Client: The target is the ribonuclease P protein component from Tunicatimonas.

Target sequence: MRKTFPKREKLTHKKQIDTLFREGKSRVLYPIRFIYLPVTGQVCHQALFTVPKRNYKKAVDRNRIKRQMREAYRLHKHLIPYNPSNNVHFLLGYIYIGKQKAAYQQIETKIKESLVRLIEV

Starting minibinder: DFEDFFRNPRAAMDFMKEVMEAYENGELTKEEALFLFELLREVAEKNFSPADKERFERLYEEFMRRILQ

Modelled complex:
């Protein structure tokens, strides 16, 4: 199966982002904070990835970490459960909270763990 | 940015509880928990009312006692 991350799967609408952070459930999977909200009435899962400026002043570092999180998500999002009888999709948020730049494999492990955790929702 | 997610005192205290839970479950090291608590304390100092700072500090002190005992 081709592993893509198209525009429709990117969570970009301010109102939906506000709803995710207000109503979503969250878990610390250091160096990542994972936030999720099951929703209906959408055609796909949507995810956002953010690296706070507070800890990473250089844009190149923030963009690298953000790209690593998106790559791990792209490779493993097939693990997200989907039941067509209820049409539930997820709004997902990934915040990098690490003190240092983690290796890609550490990021990948935690992204994968977050997606497996959705099976229990 | 980071302060935007935790500018609300309730959100910051909820995140501090999440950190403590992860630490107690063995999913977070002591050093990682202390780093995140300190980060939240800086957000509280910068952004909270005196009353909200007091509530935050009481929870912070409770969690520090549990980590350091």
């Amino acid at each position: 199966m081709r592993k893509t991350f198209p525009k429709r799967e990117k969570l970009t609408h301010k109102k939906q982002i506000d709803t995710l952070f207000r109503e979503g459930k969250s878990r610390v999977l250091y160096p990542i904070r994972f936030i999720y909200l099951p929703v209906t009435g959408q055609v796909c899962h949507q995810a956002l990835f953010t690296v706070p400026k507070r800890n990473y002043k250089k844009a190149v570092d923030r963009n690298r970490i953000k790209r690593q999180m998106r790559e791990a998500y792209r490779l493993h999002k097939h693990l997200i459960p989907y039941n067509p009888s209820n049409n539930v999709h997820f709004l997902l948020g990934y915040i990098y909270i690490g003190k240092q730049k983690a290796a890609y494999q550490q990021i990948e492990t935690k992204i994968k763990e977050s997606l497996v955790r959705l099976i229990e929702v | 940015d980071f302060e935007d997610f935790f500018r609300n005192p309730r959100a910051a205290m909820d995140f501090m509880k999440e950190v403590m839970e992860a630490y107690e479950n063995g999913e977070l090291t002591k050093e990682e928990a202390l780093f995140l608590f300190e980060l939240l304390r800086e957000v509280a100092e910068k952004n909270f009312s005196p009353a909200d700072k007091e509530r935050f500090e009481r929870l912070y002190e409770e969690f520090m006692r549990r980590i350091l005992q």

Consultant: All structures and binding outcomes here are computed predictions, with nothing measured experimentally.

Client: What happens with F6K and F35L? Binder Phe6 rests against the target's Arg33, and Phe35 against its Lys99.

Consultant: The mutant ranks far worse than the starting design, which remains the incumbent. It has no reliable pose. Losing aromatic rings and bringing a positive charge near an arginine could both hurt.

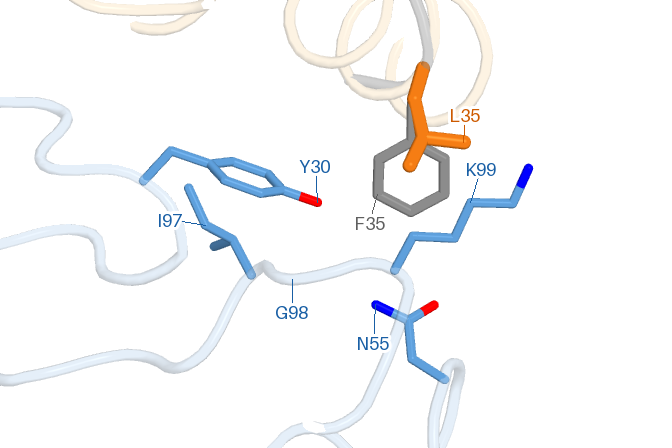
F35L overlaid on the earlier pose near target Tyr30 and Lys99, with the old side chain gray, the new one orange and target residues blue. Here and below, any dashes link polar atoms that lie close in one sampled model; a bond that most other predictions lack is treated as absent in the text.

Client: What about E3Y, E18K and E42Y? Binder Glu3 and Glu42 form salt bridges with target Arg54, while Glu18 pairs with target Arg33 and hydrogen-bonds to Ser26.

Consultant: Together they are predicted to weaken binding greatly, and no convincing complex emerges. Removing acids from a positively charged site, and reversing one charge, probably costs too much attraction.

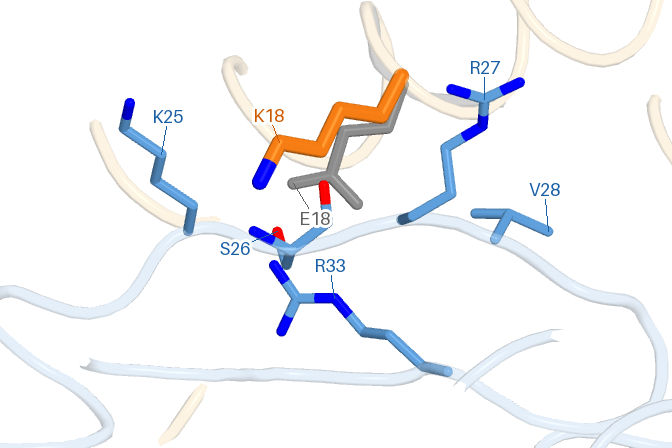
E18K overlaid on the earlier pose, beside target Ser26 and Arg33.

Client: Take D1N, N25S and E27Q. Binder Asp1 touches target Pro52 and hydrogen-bonds to the Lys53 backbone. Binder Asn25 grazes target Arg27, with which Glu27 forms a salt bridge.

Consultant: This mutant ranks worse, and its placement is uncertain. Amides resemble acids in shape but lack their charge, which may be what is missed.

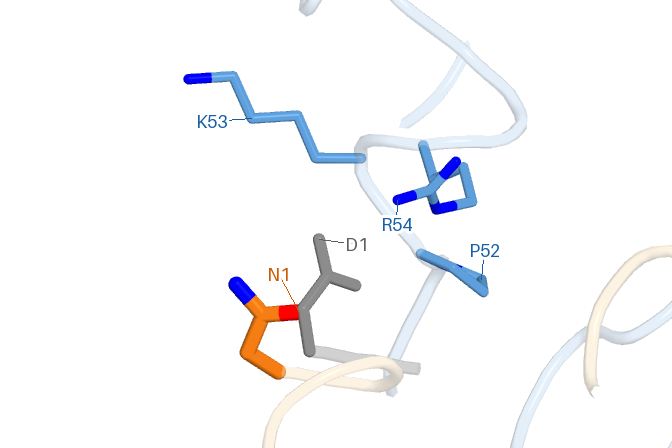
D1N with target Pro52, Lys53 and Arg54.

Client: And D1H, E18M and L39N? Binder Asp1 lies by target Pro52 and Lys53, Glu18 engages Ser26 and Arg33, and Leu39 leans on Arg54.

Consultant: They are predicted to diminish binding. Binder His1 finds no lasting partner, Met18 keeps only packing against target Ser26, and Asn39 just brushes target Arg54 and Asn55. Lost polar bonds are a plausible cause, though binder Phe5 also leaves target Thr50 and Ile95.

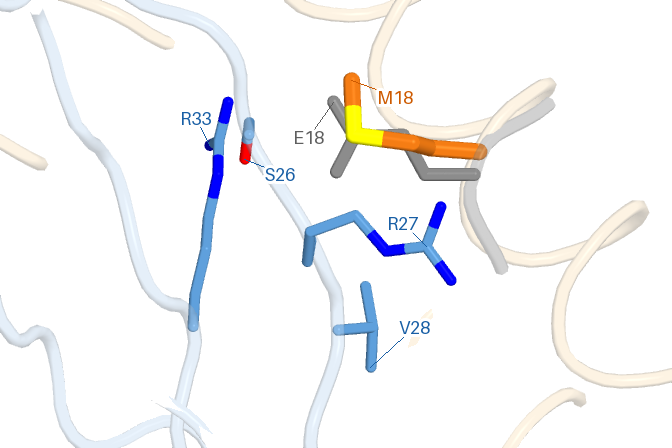
E18M with target Ser26 and Arg33.

Client: How do A11L and L39Q fare? In the binder's second helix Ala11 has no consistent contact, and in its third Leu39 lies against target Arg54.

Consultant: The pair ranks better and becomes the incumbent. Binder Leu11 lightly touches target Phe21, and Gln39 hydrogen-bonds to target Asn55. An amide with enough reach may suit this polar spot, but either replacement could supply the gain.

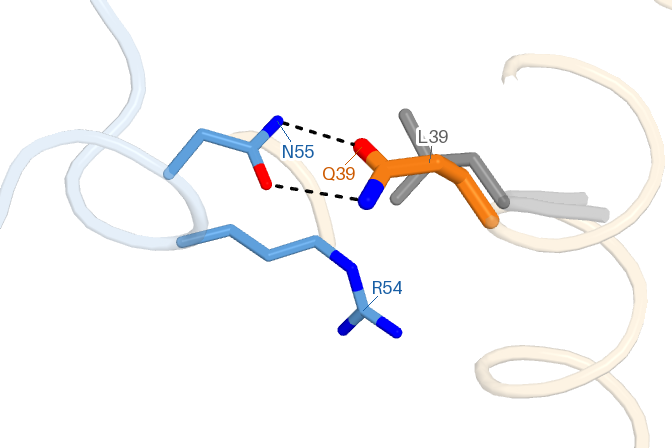
L39Q with target Arg54 and Asn55.

Client: Suppose F35L comes alone, replacing the binder ring that rests on target Lys99.

Consultant: Predicted binding weakens sharply. Leucine still touches Lys99, but binder Phe5 loses target Thr50 and Glu42 stops packing against target Arg54. I infer that the broad ring helps seat the whole binder in a way leucine cannot.

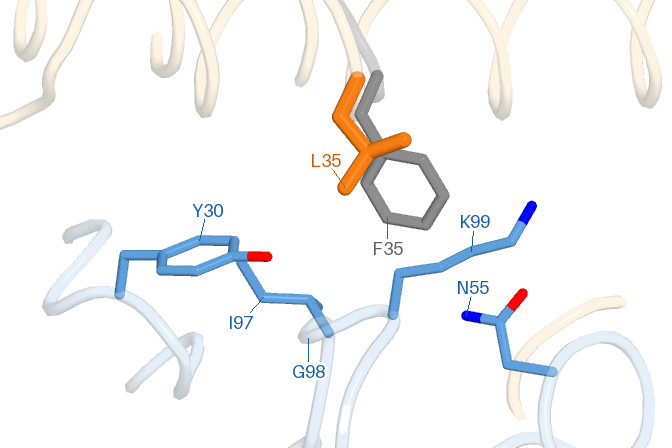
F35L with target Tyr30, Gly98 and Lys99.

Client: Consider D1Q, F15L and Q39N. Binder Asp1 meets target Pro52 and Lys53, Phe15 spans Val28, Arg33 and Ile97, and Gln39 bonds to Asn55.

Consultant: That combination ranks worse than the incumbent. Binder Gln1 has no stable contact, Leu15 retains only target Arg33, and Asn39 lies on target Arg54 without the hydrogen bond. The shorter side chains at 15 and 39 may simply fall short.

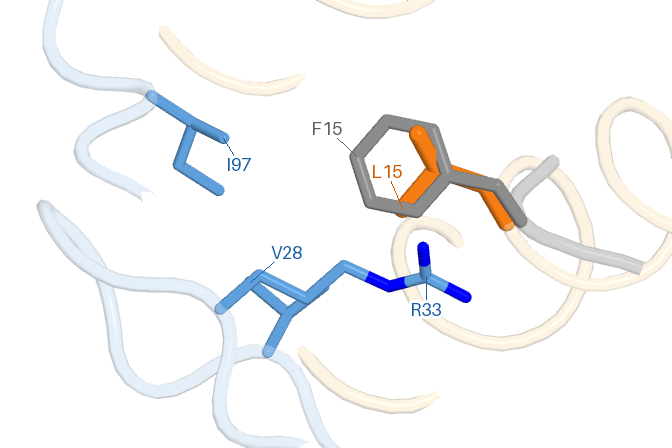
F15L with target Val28, Arg33 and Ile97.

Client: What of F5W, F35S and Q39E? Binder Phe5 covers target Phe21, Thr50 and Ile95, Phe35 sits on Lys99, and Gln39 bonds to Asn55.

Consultant: The mutant is predicted to diminish binding. Binder Trp5 keeps the same partners, but Ser35 scarcely reaches target Lys99. Binder Glu39 gains salt bridges to target Arg54 and Lys99, while Glu3 loses its bridge to Arg54. The added charge apparently cannot offset the rest, perhaps chiefly the missing ring at 35.

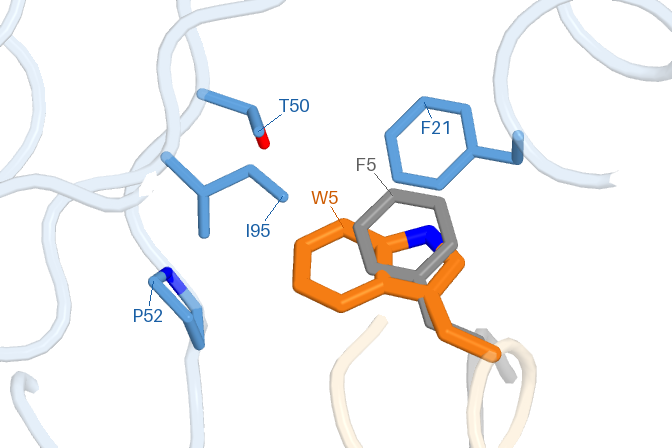
F5W with target Phe21, Thr50 and Ile95.

Client: Does E38K matter? Binder Glu38, in the third helix, has no regular target partner.

Consultant: It ranks about the same, so the incumbent stays. Lys38 finds no partner either, although binder Gln39 now touches target Arg54. Charge reversal seems tolerable at this spot outside the interface.

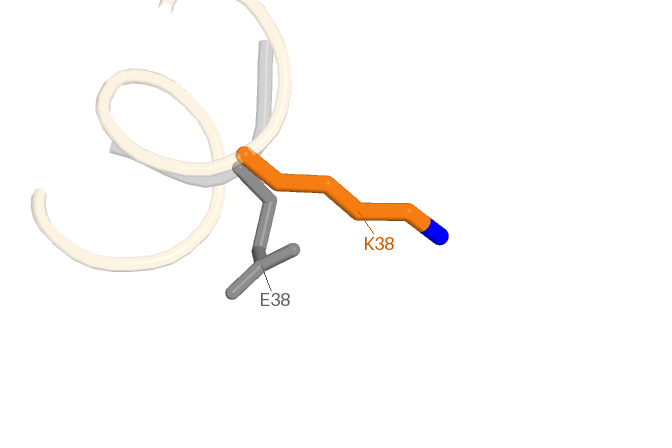
E38K, with no target residue near enough to draw.

Client: How about F15Y, E27F and E32D? Binder Phe15 contacts target Val28, Arg33 and Ile97, Glu27 pairs with Arg27, and Glu32 lies against Tyr30.

Consultant: They rank far worse, without a trustworthy pose. A hydroxyl in a partly nonpolar patch, a lost salt bridge and a shortened acid are all possible causes.

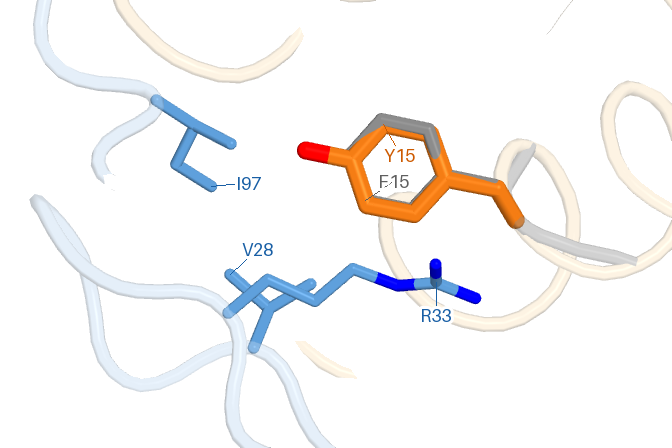
F15Y overlaid on the earlier pose, beside target Val28, Arg33 and Ile97.

Client: And L11Y with E32M? Binder Leu11 skims target Phe21, and Glu32 rests on Tyr30.

Consultant: These are predicted to diminish binding substantially. Binder Tyr11 packs against target Phe21 and Arg22, and Met32 against Tyr30 and Lys99. However, binder Asp1 loses target Pro52, and Phe5 loses Thr50 and Ile95. The new contacts may come at the price of displacing the first helix.

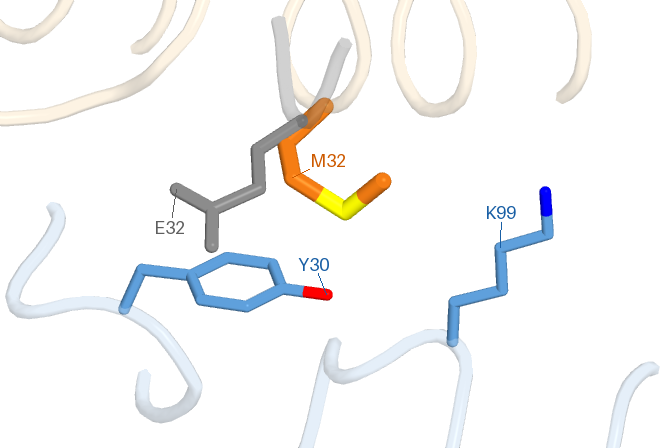
E32M with target Tyr30 and Lys99.

Client: What do F2Y, E18D and N47Y do? Binder Phe2 touches target Pro52 and Arg54, Glu18 engages Ser26 and Arg33, and Asn47 has no persistent contact.

Consultant: They are predicted to strengthen binding, making this mutant the incumbent. Binder Tyr2 lies across target Phe21, Thr50, Pro52 and Ile95, while Asp1 lets go of Pro52 and Lys53. Binder Asp18 keeps glutamate's interactions, and Tyr47 stays clear of the target. Tyr2's wider coverage is a plausible explanation, but it is not isolated.

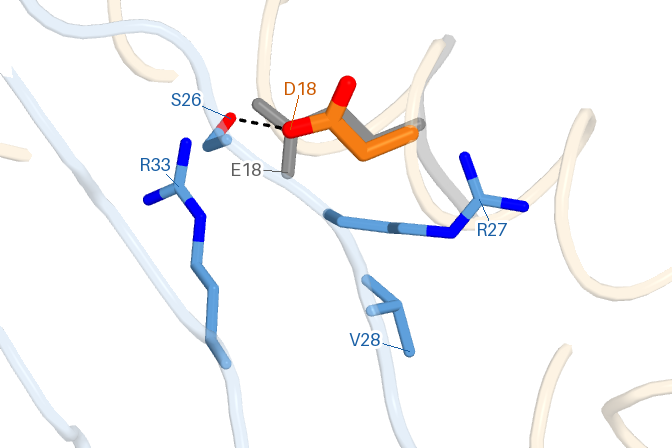
E18D with target Ser26 and Arg33.

Client: Take R10K, F15L and A22I. Binder Arg10 hydrogen-bonds to the backbone of target Arg22, Phe15 spans Val28, Arg33 and Ile97, and Ala22 touches Val28.

Consultant: The ranking is far worse. Binder Lys10 loses the bond, Leu15 again keeps only target Arg33, and Ile22 still meets target Val28. Binder Glu3 also loses its salt bridge to target Arg54. Even these chemically modest replacements seem to disturb how the second helix fits.

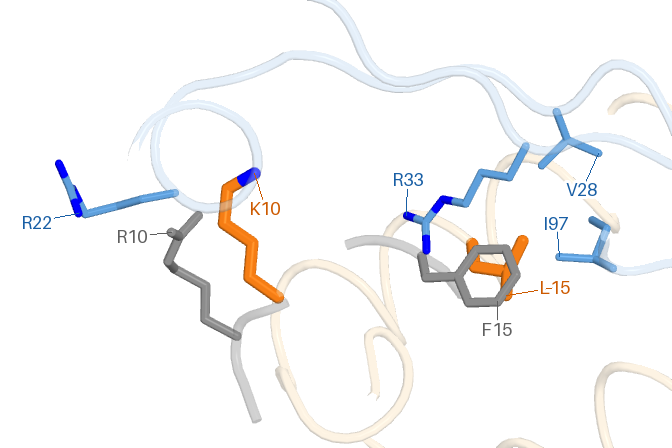
F15L and R10K with target Arg22, Val28, Arg33 and Ile97.

Client: What about E3I, D18S and L36Q? Binder Glu3 engages target Arg54 through its charge and a backbone hydrogen bond, Asp18 holds Ser26 and Arg33, and Leu36 covers Tyr30 and Ile97.

Consultant: A large drop in binding is predicted, with no dependable pose. The mutant gives up salt bridges and puts a polar group against a hydrophobic patch, and either could be responsible.

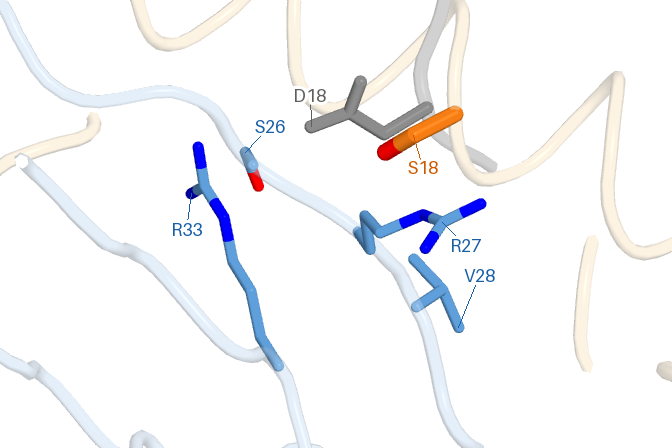
D18S with target Ser26 and Arg33.

Client: Is E32L alone any different from the incumbent, where binder Glu32 lies on target Tyr30?

Consultant: It ranks worse. Leucine still packs there, and binder Glu21 even gains a salt bridge to target Arg27, so the contacts do not explain the result. Glutamate's reach and charge together may suit a spot near target Lys99.

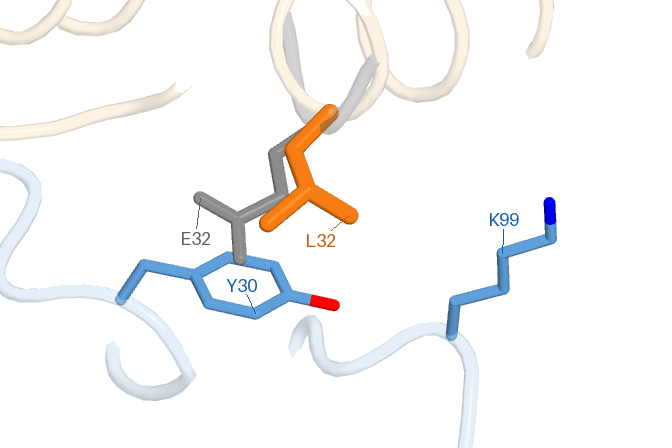
E32L with target Tyr30 and Lys99.

Client: Consider L11M, L28Y and F35V. Binder Leu11 now rests on target Arg22, Leu28 on Tyr30, and Phe35 on Lys99.

Consultant: The set is predicted to weaken binding severely, and the pose is unresolved. Losing the ring at 35 fits the earlier pattern, though a bulky tyrosine in the binder's loop could also interfere.

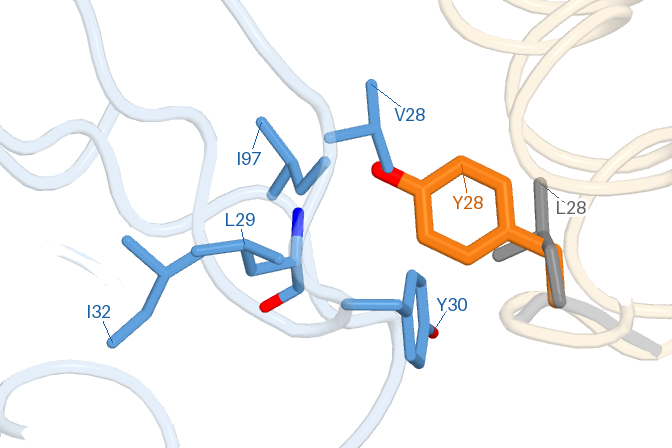
L28Y overlaid on the earlier pose, near target Val28, Tyr30 and Ile97.

Client: What does D18E do? Binder Asp18 hydrogen-bonds to target Ser26 and forms a salt bridge with Arg33.

Consultant: Restoring glutamate is predicted to boost binding, and this becomes the incumbent. Both bonds persist, while binder Leu28 gains target Val28 and Phe35 gains Gly98. Binder Glu27 also no longer sits near the like-charged target Glu113. The longer side chain may let the binder settle more comfortably, suggesting that the earlier gain came despite E18D.

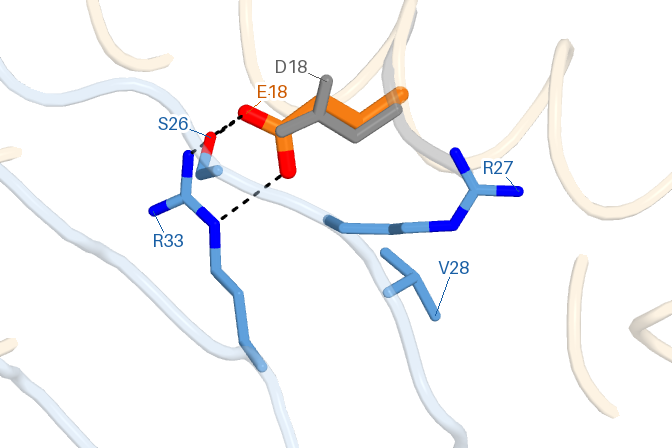
D18E with target Ser26 and Arg33.

Client: And E3Q, E32V and V43M? Binder Glu3 pairs with target Arg54, Glu32 touches Tyr30, and Val43 grazes Arg54.

Consultant: This mutant ranks worse. Binder Gln3 and Met43 make only glancing contacts, and Val32 stays on target Tyr30. Binder Glu31 gains a salt bridge to target Lys99, but Leu28, Phe35 and Leu36 each lose some packing. Removing the acids may loosen the fit.

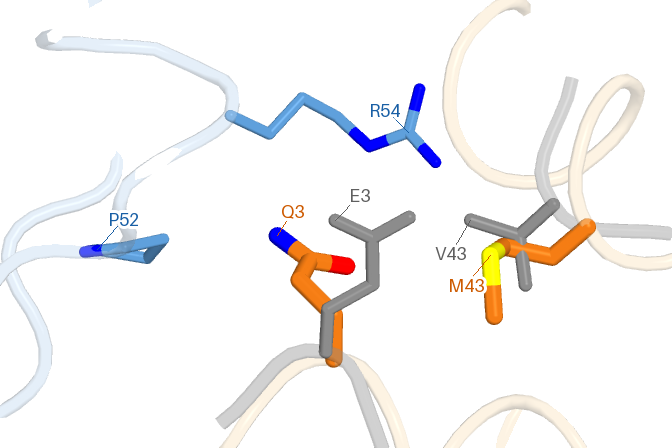
E3Q and V43M with target Pro52 and Arg54.

Client: How about F5Y, N8D and F37L? Binder Phe5 now lies against target Asp18 and Phe21, Asn8 brushes Arg22, and Phe37 has no settled contact.

Consultant: They rank better, and the mutant takes over as incumbent. Binder Tyr5 hydrogen-bonds to target Asp18 and packs on it, Phe21 and Arg22. Binder Asp8 forms a salt bridge with that arginine, Leu37 stays off the target, and Phe15 loses target Ile97. The new polar bonds probably help, though their shares are unknown.

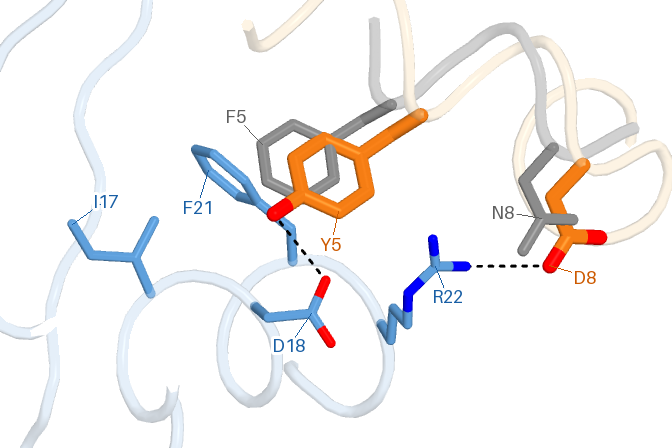
F5Y and N8D with target Asp18, Phe21 and Arg22.

Client: Which design is best overall, and what does this target want?

Consultant: That last mutant, which ranks far better than the start and has a confidently predicted interface. It carries F2Y, F5Y, N8D, A11L, F37L, L39Q and N47Y.

Its sequence: DYEDYFRDPRLAMDFMKEVMEAYENGELTKEEALFLLEQLREVAEKYFSPADKERFERLYEEFMRRILQ

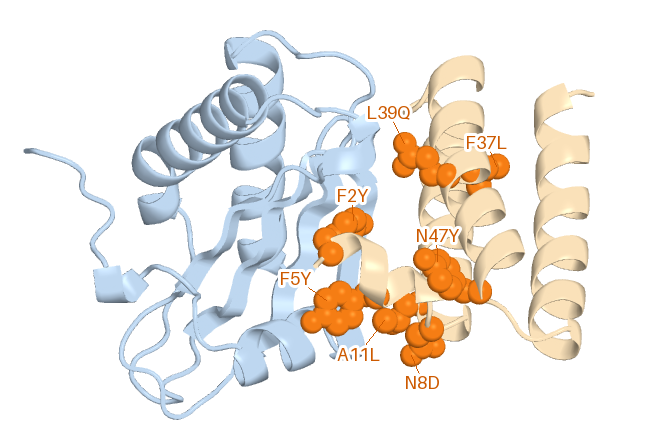
The whole final complex, with the target pale blue, the binder pale orange and side chains that differ from the start as orange spheres.

The predictions favor aromatic packing surrounded by well-placed acids. Binder Tyr2 covers target Phe21, Pro52 and Ile95 and hydrogen-bonds to Arg33, while Tyr5 bonds to target Asp18. Binder Phe15 lies over target Val28 and Arg33, and Phe35 against Asn55, Gly98 and Lys99. Binder Leu28 and Leu36 supply nonpolar packing around target Tyr30.

Binder Asp8, Glu18, Glu27 and Glu42 pair with target Arg22, Arg33, Arg27 and Arg54, respectively. The predictions also favor keeping binder Glu3, Arg10 and Gln39, although their support comes from combined replacements.

Single replacements give the firmest guidance on what to avoid: leucine for binder Phe35 or Glu32, and aspartate for Glu18. Combined mutants also argue against shrinking Phe15 or stripping acids that face the target's arginines.